The target is a DUF503 domain-containing protein from Campylobacterota.

Target sequence: MLIIHALITLDLPYITSLKGRRKILQSIKEKLKNKNVAVADLSGEYAKEGLLELVFFASSQNDANNKIQNLHKFLDDNFPDIRYTLEYEIV

Starting nanobody, numbered sequentially along the chain: QVQLQESGGGLVQAGGSLRLSCAASGTTFRIILMGWYRQAPGKEREFVATINIFGSTDYADSVKGRFTISRDNAKNTVYLQMNSLKPEDTAVYYCAVRLGLGGLQDYWGQGTQVTVSS

Modelled complex:
């Protein structure tokens, strides 16, 4: 059983307030809650950047790779206008 | 340990220009955010400008149109071009960076003095 620690960095250039960012980040968190992924908002004072920390389990390296690809697809399908990076490590 | 080397501060007359630089070293982690903050004597530190890994920038209203932030990712260096300087821009300017996964914390420079005379 592997523990996957991931970081999503979101580019939000159209956001002008922390409240507006929180709405977007909460939407992402709500859509992820059905996928057995723990999500924490680590975003700071700079409103135009979102920072989400994810923790989840994988049964193997291949399972981890599949889950990471599914996260990419989820973000691409549900938030197509938001640029992001996804970094991860196995803990 | 991440080290931030700031340079480019000094004394300049009002209406003049300065270019600040801040080079980050001592890390292999991605730098996801770079920025500049400033603090005048007796005041709280205030946000000046940031630039993220996508090149998106943000500025405090007081500096918009006069200051330009940029970054060179190959050198892990952030710049602040300050034009049309005013006496109220006098402050110690601090570089700050945020590392991505593996580092997940903010690092601050020691600051560089900018003094704008009237």
């Amino acid at each position: 059983m592997l523990i996957i620690h991931a970081l999503i960095t979101l580019d939000l250039p159209y956001i002008t307030s922390l409240k507006g960012r929180r709405k977007i980040l909460q939407s992402i968190k709500e859509k992820l809650k059905n996928k057995n992924v723990a999500v924490a908002d680590l975003s700071g004072e700079y409103a135009k950047e979102g920072l989400l920390e994810l923790v989840f389990f994988a049964s193997s390296q291949n399972d981890a790779n599949n889950k990471i690809q599914n996260l990419h697809k989820f973000l691409d399908d549900n938030f197509p206008d938001i640029r992001y990076t996804l970094e991860y490590e196995i803990v | 340990q991440v080290q931030l080397q700031e340079s480019g501060g000094g004394l300049v007359q009002a209406g003049g220009s300065l270019r600040l630089s801040c080079a980050a070293s001592g890390t292999t982690f991605r730098i996801i955010l770079m920025g500049w903050y400033r603090q005048a004597p007796g005041k709280e530190r205030e946000f000046v400008a940031t630039i993220n890994i996508f090149g998106s920038t943000d500025y405090a209203d007081s500096v918009k149109g006069r200051f330009t932030i940029s970054r060179d990712n190959a050198k892990n260096t952030v710049y602040l071009q300050m034009n049309s300087l005013k006496p109220e821009d006098t402050a110690v300017y601090y570089c700050a960076v945020r590392l991505g996964l593996g580092g997940l914390q903010d690092y601050w420079g020691q600051g560089t003095q900018v003094t704008v005379s009237s």

All structures and binding outcomes here are computed, not measured.

The first mutant is L101R. Binder L101, in CDR3, lies against target strand residues H5, L7, E87, Y88 and E89. Given this substitution, the binder will likely bind far worse than its parent, the starting design. No reliable pose emerges. Despite the two glutamates, this patch probably suits a nonpolar side chain better than a long, charged one.

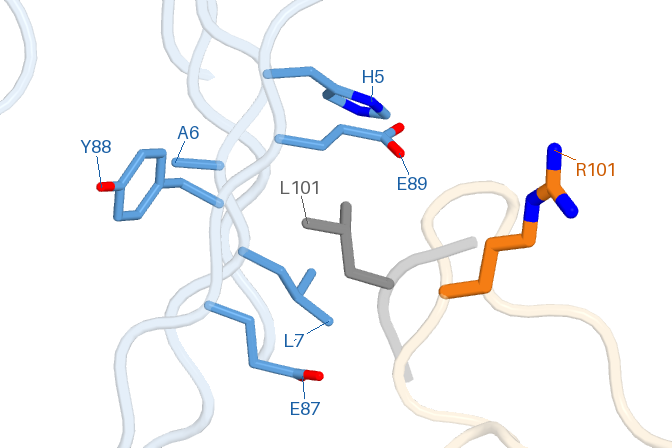
L101R overlaid on the parent's pose near target H5, L7 and E87, with the old side chain gray, the new one orange and target residues blue. Here and below, any dashes link polar atoms that lie close in one sampled model; the description keeps to bonds found in a majority of the models.

R30Y/G100E changes two peripheral binder residues: R30 in CDR1 grazes target T85 and E87, and G100 in CDR3 grazes L7 and E87. Once both are made, the predicted interaction is severely undermined, and the binder cannot be placed with confidence. A glutamate near target E87 could be repelled, but the tyrosine may also contribute.

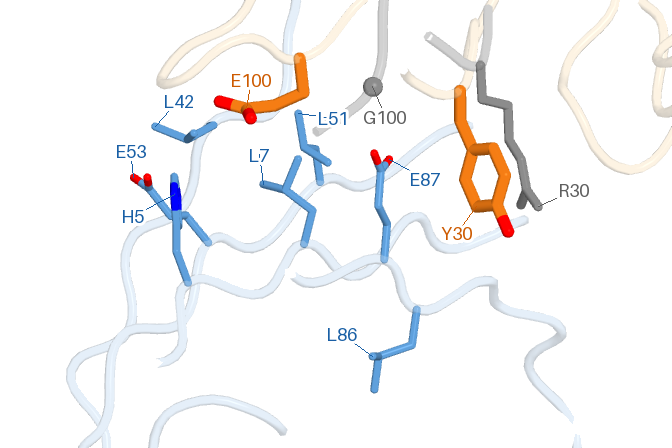
R30Y and G100E with target L7, L51, E53 and E87.

R98N/L101I alters CDR3, where R98 forms a salt bridge with target E49 and L101 covers the patch around L7. This form is predicted to grip about as tightly as the parent, which stays. The pose is different, though. N98 only brushes target L42, while I101 rests on A38, V39, A40, E53 and V55, with a backbone hydrogen bond to E53. The tie therefore says little about whether either substitution suits the original site.

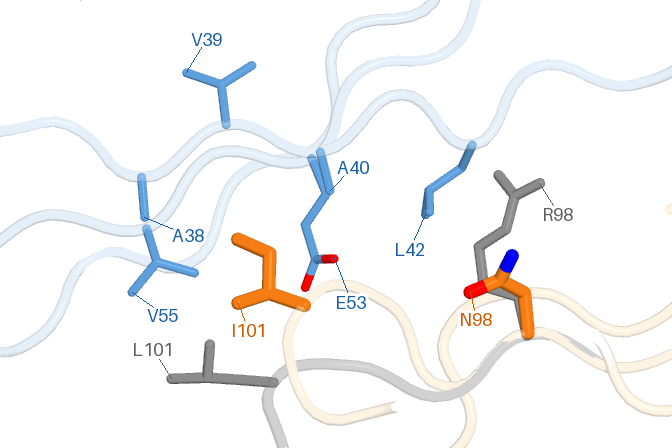
R98N and L101I with the parent superimposed, near target A38, A40, L42 and E53.

In L33Y/T57Y, the old L33 in CDR1 contacts target Y46 and E49, and T57 in CDR2 just reaches Y46. The pair seems binding-neutral in the prediction and is not kept. Y33 touches E49 alone and Y57 makes no lasting contact, while binder R98 gains packing against L51 and a hydrogen bond to the L42 backbone. Gains and losses may simply cancel.

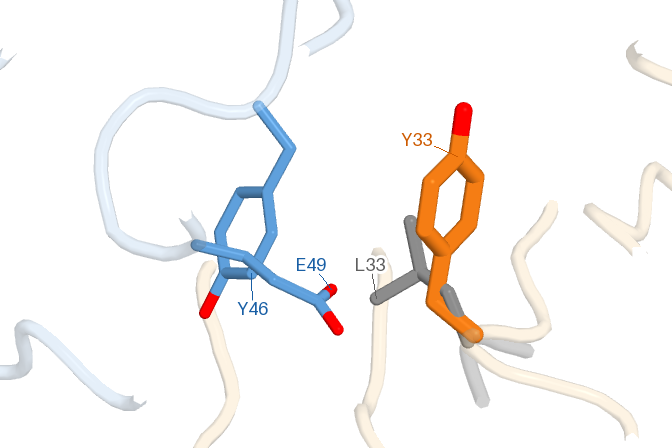
L33Y beside target Y46 and E49.

S56T adds a methyl group to a CDR2 serine that hydrogen-bonds to target D11. The modelled mutant looks like a better binder and becomes the parent. T56 keeps the hydrogen bond and also leans on target P13, although binder L33 loses its contact with E49. The likely benefit is extra nonpolar contact without giving up the hydroxyl.

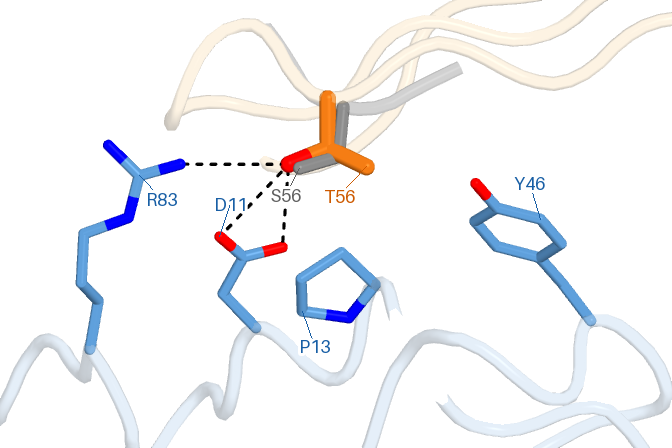
S56T among target D11, P13, Y46 and R83.

I32K/R98F replaces CDR1's I32, which sits against target L51, and the arginine paired with target E49. In predicted binding, it falls far below the S56T parent. There is no dependable pose to inspect. Either putting a charge beside a leucine or removing the salt bridge could be responsible.

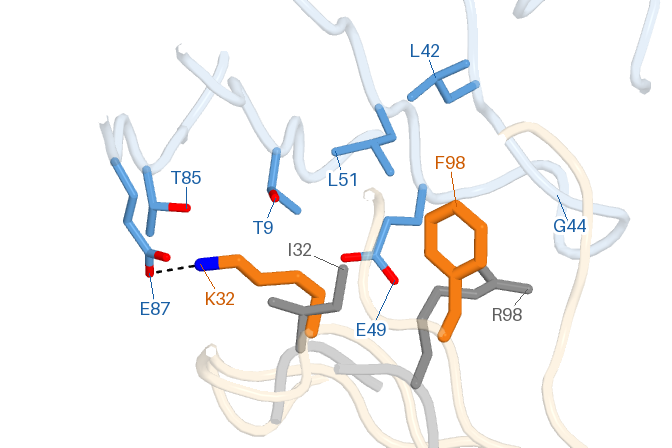
I32K and R98F with target T9, E49 and L51.

R98F alone removes the same partner of target E49 while leaving binder I32 in place. With this substitution, the binder is expected to bind far worse, again without a credible pose. So R98F is damaging even without I32K, plausibly because phenylalanine offers the glutamate neither a positive charge nor a hydrogen bond.

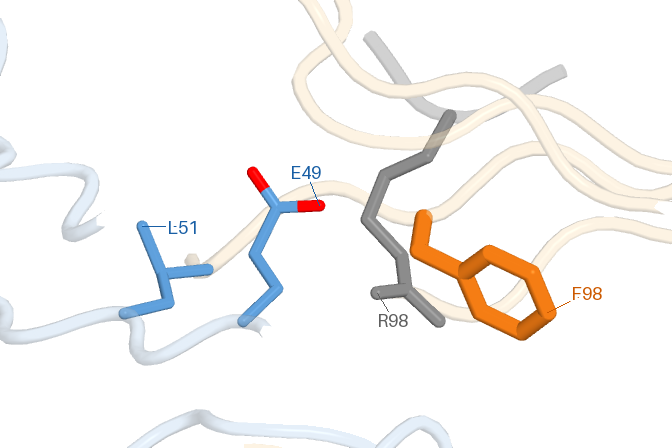
R98F beside target E49 and L51.

I32M/T56M puts methionines where binder I32 meets target L51 and binder T56 meets D11 and P13. With both in place, the computed interaction is weakened. The binder sits differently, with M32 against target L7, T9 and E87, and M56 against E89. Losing the hydroxyl that held D11 may help release the original pose, though the two effects cannot be separated.

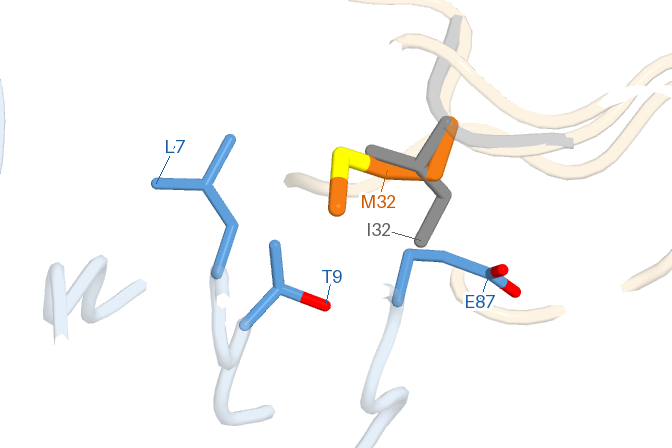
I32M with the parent superimposed, near target L7, T9 and E87.

R98H/G100K changes the arginine bridging to target E49 and the glycine skimming L7 and E87. This form is predicted to hold the target far less tightly, and its placement is uncertain. Histidine is shorter than arginine and mostly neutral, so it probably serves E49 poorly. Lysine might also crowd a loop that relies on glycine's flexibility.

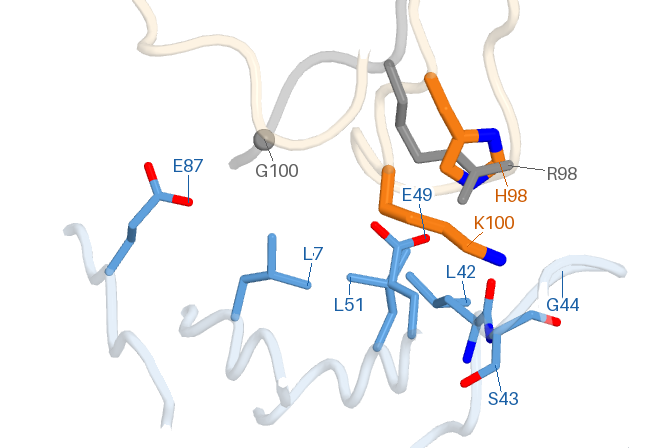
R98H and G100K overlaid on the parent's pose near target L7, E49, L51 and E87.

Next is R30Y/F54P. In this parent, R30 rests on target E87, and F54 in CDR2 spreads over D11, R83, Y84 and T85. The pair seems to hurt predicted binding badly, leaving no trustworthy pose. Proline removes a broad aromatic surface and constrains the backbone, which makes it a natural suspect. However, both mutants containing R30Y have fared poorly, so the tyrosine cannot be cleared.

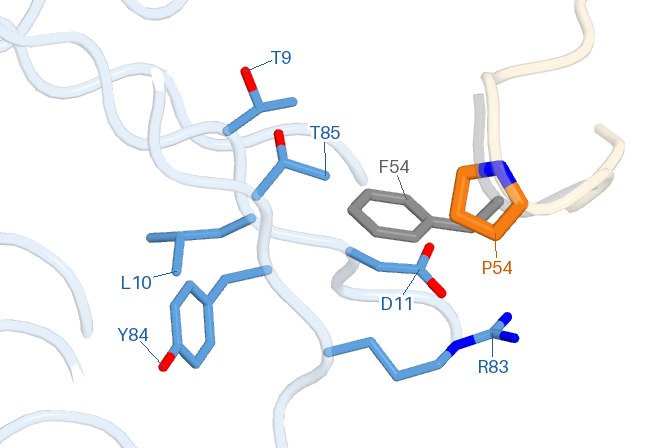
F54P overlaid on the parent's pose near target D11, R83, Y84 and T85.

L33F/D58L changes two binder residues that touch target Y46, with D58 in CDR2 also forming a salt bridge to K48. The mutant looks like a much worse binder in the model, with no well-defined pose. Leucine cannot pair with the lysine's charge, and a larger ring at binder position 33 may add crowding, although tyrosine there was tolerated alongside T57Y.

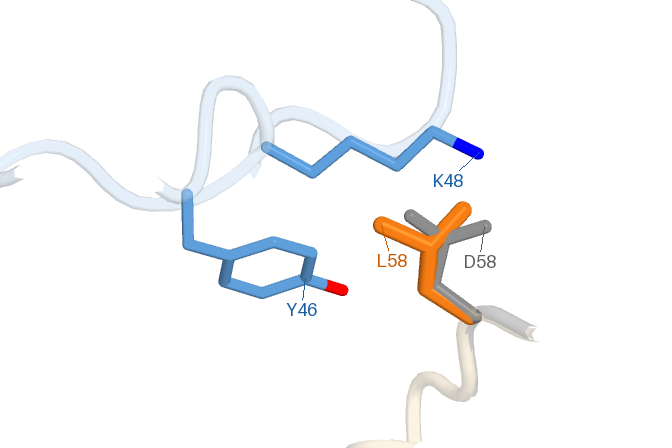
D58L overlaid on the parent's pose beside target Y46 and K48.

R30A trims the CDR1 arginine lying against target E87. It is predicted to outperform the parent and is carried forward with S56T. A30 still contacts E87, and binder I32 now reaches target T9 as well. The positive charge appears unnecessary here, and a small side chain may let CDR1 settle closer to the strands.

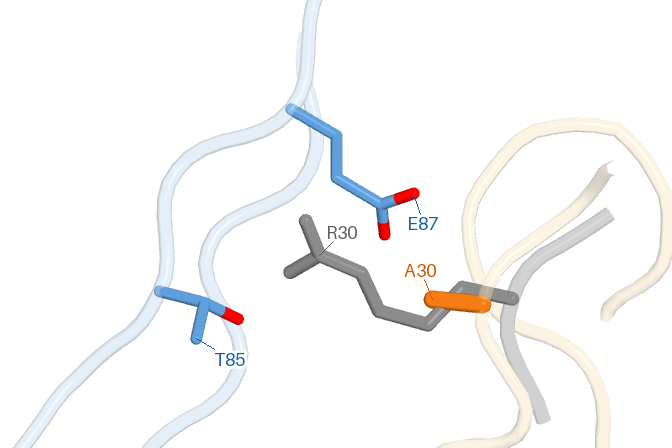
R30A beside target T85 and E87.

T50S/L101Y shrinks a CDR2 residue in light contact with target Y46 and enlarges the leucine covering H5, L7, E87, Y88 and E89, which in this parent also makes a backbone hydrogen bond to E87. Given these substitutions, the binder will likely bind much worse. S50 still grazes Y46, but Y101 engages only E89, through packing and a hydrogen bond. Binder D58 also loses its salt bridge to target K48. One new hydrogen bond probably cannot repay those losses, though T50S may share the blame.

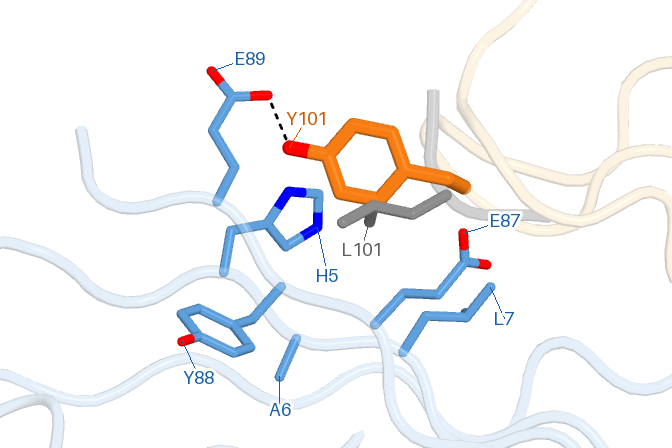
L101Y among target H5, L7, E87, Y88 and E89.

L33R/Q105A replaces the leucine resting on target Y46 and a CDR3 glutamine with no consistent target contact. Once the pair is introduced, the predicted interaction is strengthened, and both substitutions join the parent. R33 keeps the Y46 contact and forms a salt bridge with target E49, while binder R98 gives up its own. Arginine seems well suited here, with a hydrocarbon stem for the ring and a charged tip for the glutamate. A105 remains out of steady contact, but an indirect contribution cannot be excluded.

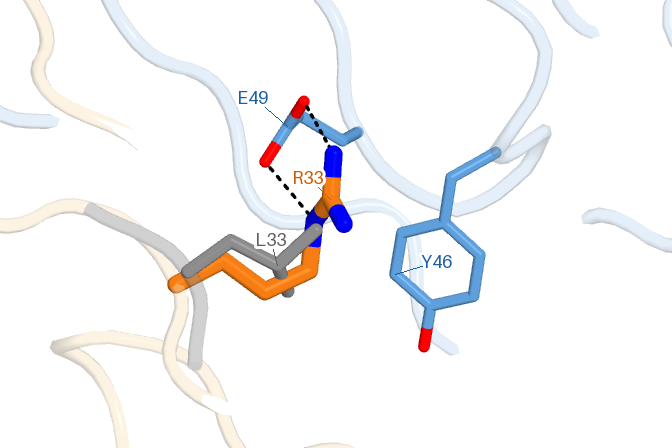
L33R beside target Y46 and E49.

R98D reverses the charge of a binder residue that now only brushes target E49 and L51. This form is expected to grip far less tightly than the parent. D98 places a negative charge close to E49, and three packing contacts disappear: binder I32 with target L51, binder F54 with T9, and binder L101 with E89. Repulsion probably disturbs the wider interface, so even a lightly engaged position can be sensitive to charge.

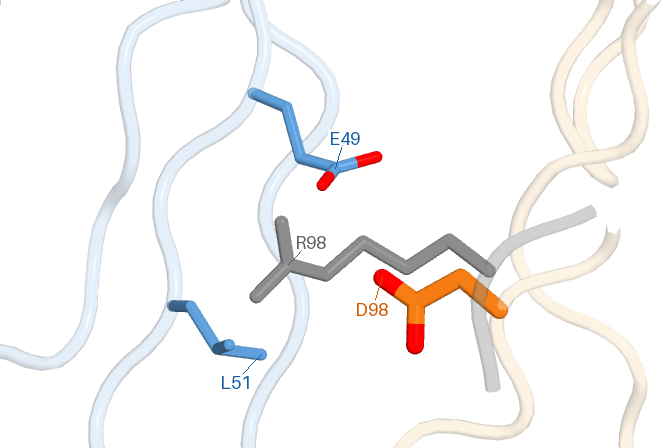
R98D beside target E49 and L51.

D58K reverses the charge of the aspartate that contacts target Y46 and pairs with K48. The prediction suggests it hurts binding severely, and no convincing pose is found. The simplest inference is that attraction to K48 has become repulsion, which fits the poor result when D58L removed the charge alongside L33F.

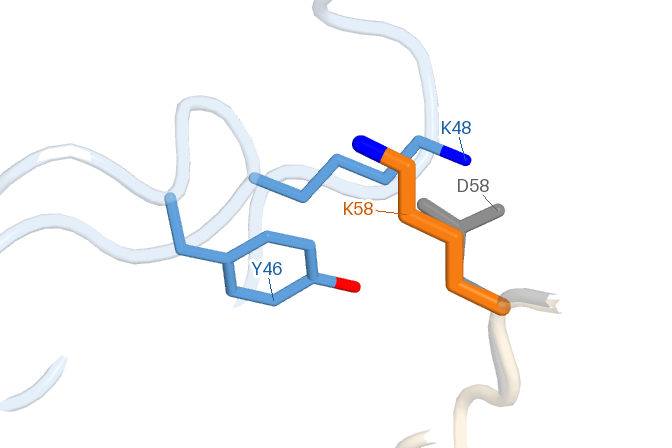
D58K overlaid on the parent's pose beside target Y46 and K48.

The best design overall is R30A/L33R/S56T/Q105A. It is predicted to bind far better than the starting nanobody, with a confidently modelled interface.

Final sequence: QVQLQESGGGLVQAGGSLRLSCAASGTTFAIIRMGWYRQAPGKEREFVATINIFGTTDYADSVKGRFTISRDNAKNTVYLQMNSLKPEDTAVYYCAVRLGLGGLADYWGQGTQVTVSS

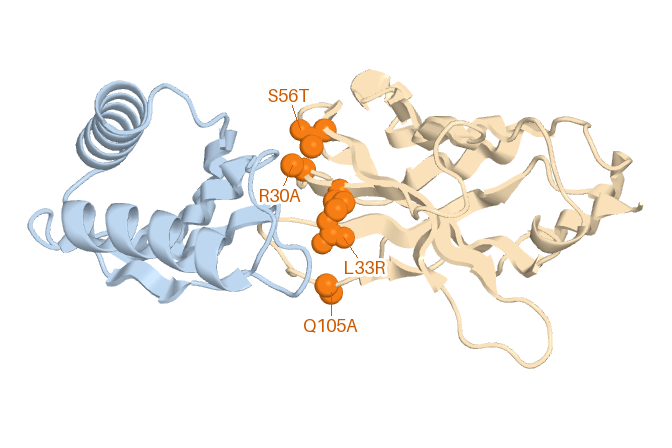
The whole final complex, with the target pale blue, the binder pale orange and side chains that differ from the start as orange spheres.

The predictions favor a binder that lays nonpolar side chains across the target's strands and matches the neighboring charges. Binder L101 covers target H5, L7 and E87 through E89, binder I32 covers T9 and L51, and binder F54 spans T9, D11 and R83 through T85. Binder T50, I53 and L104 add contacts with target Y46, T85 and L42, respectively. A small residue suits binder position 30, where alanine makes a backbone hydrogen bond to target E87.

On the polar side, they favor an acidic residue at binder position 58 for target K48, and an arginine for target E49, supplied by R33 with R98 retained nearby. Binder N52 and T56 hydrogen-bond to target D11, and the threonine also bonds to R83 and touches P13. They argue most directly against lysine at binder position 58 and aspartate or phenylalanine at 98, as well as arginine at 101. Tyrosine at 30 or 101, proline at 54 and charged residues at 32 or 100 also look risky, but that evidence comes only from paired substitutions.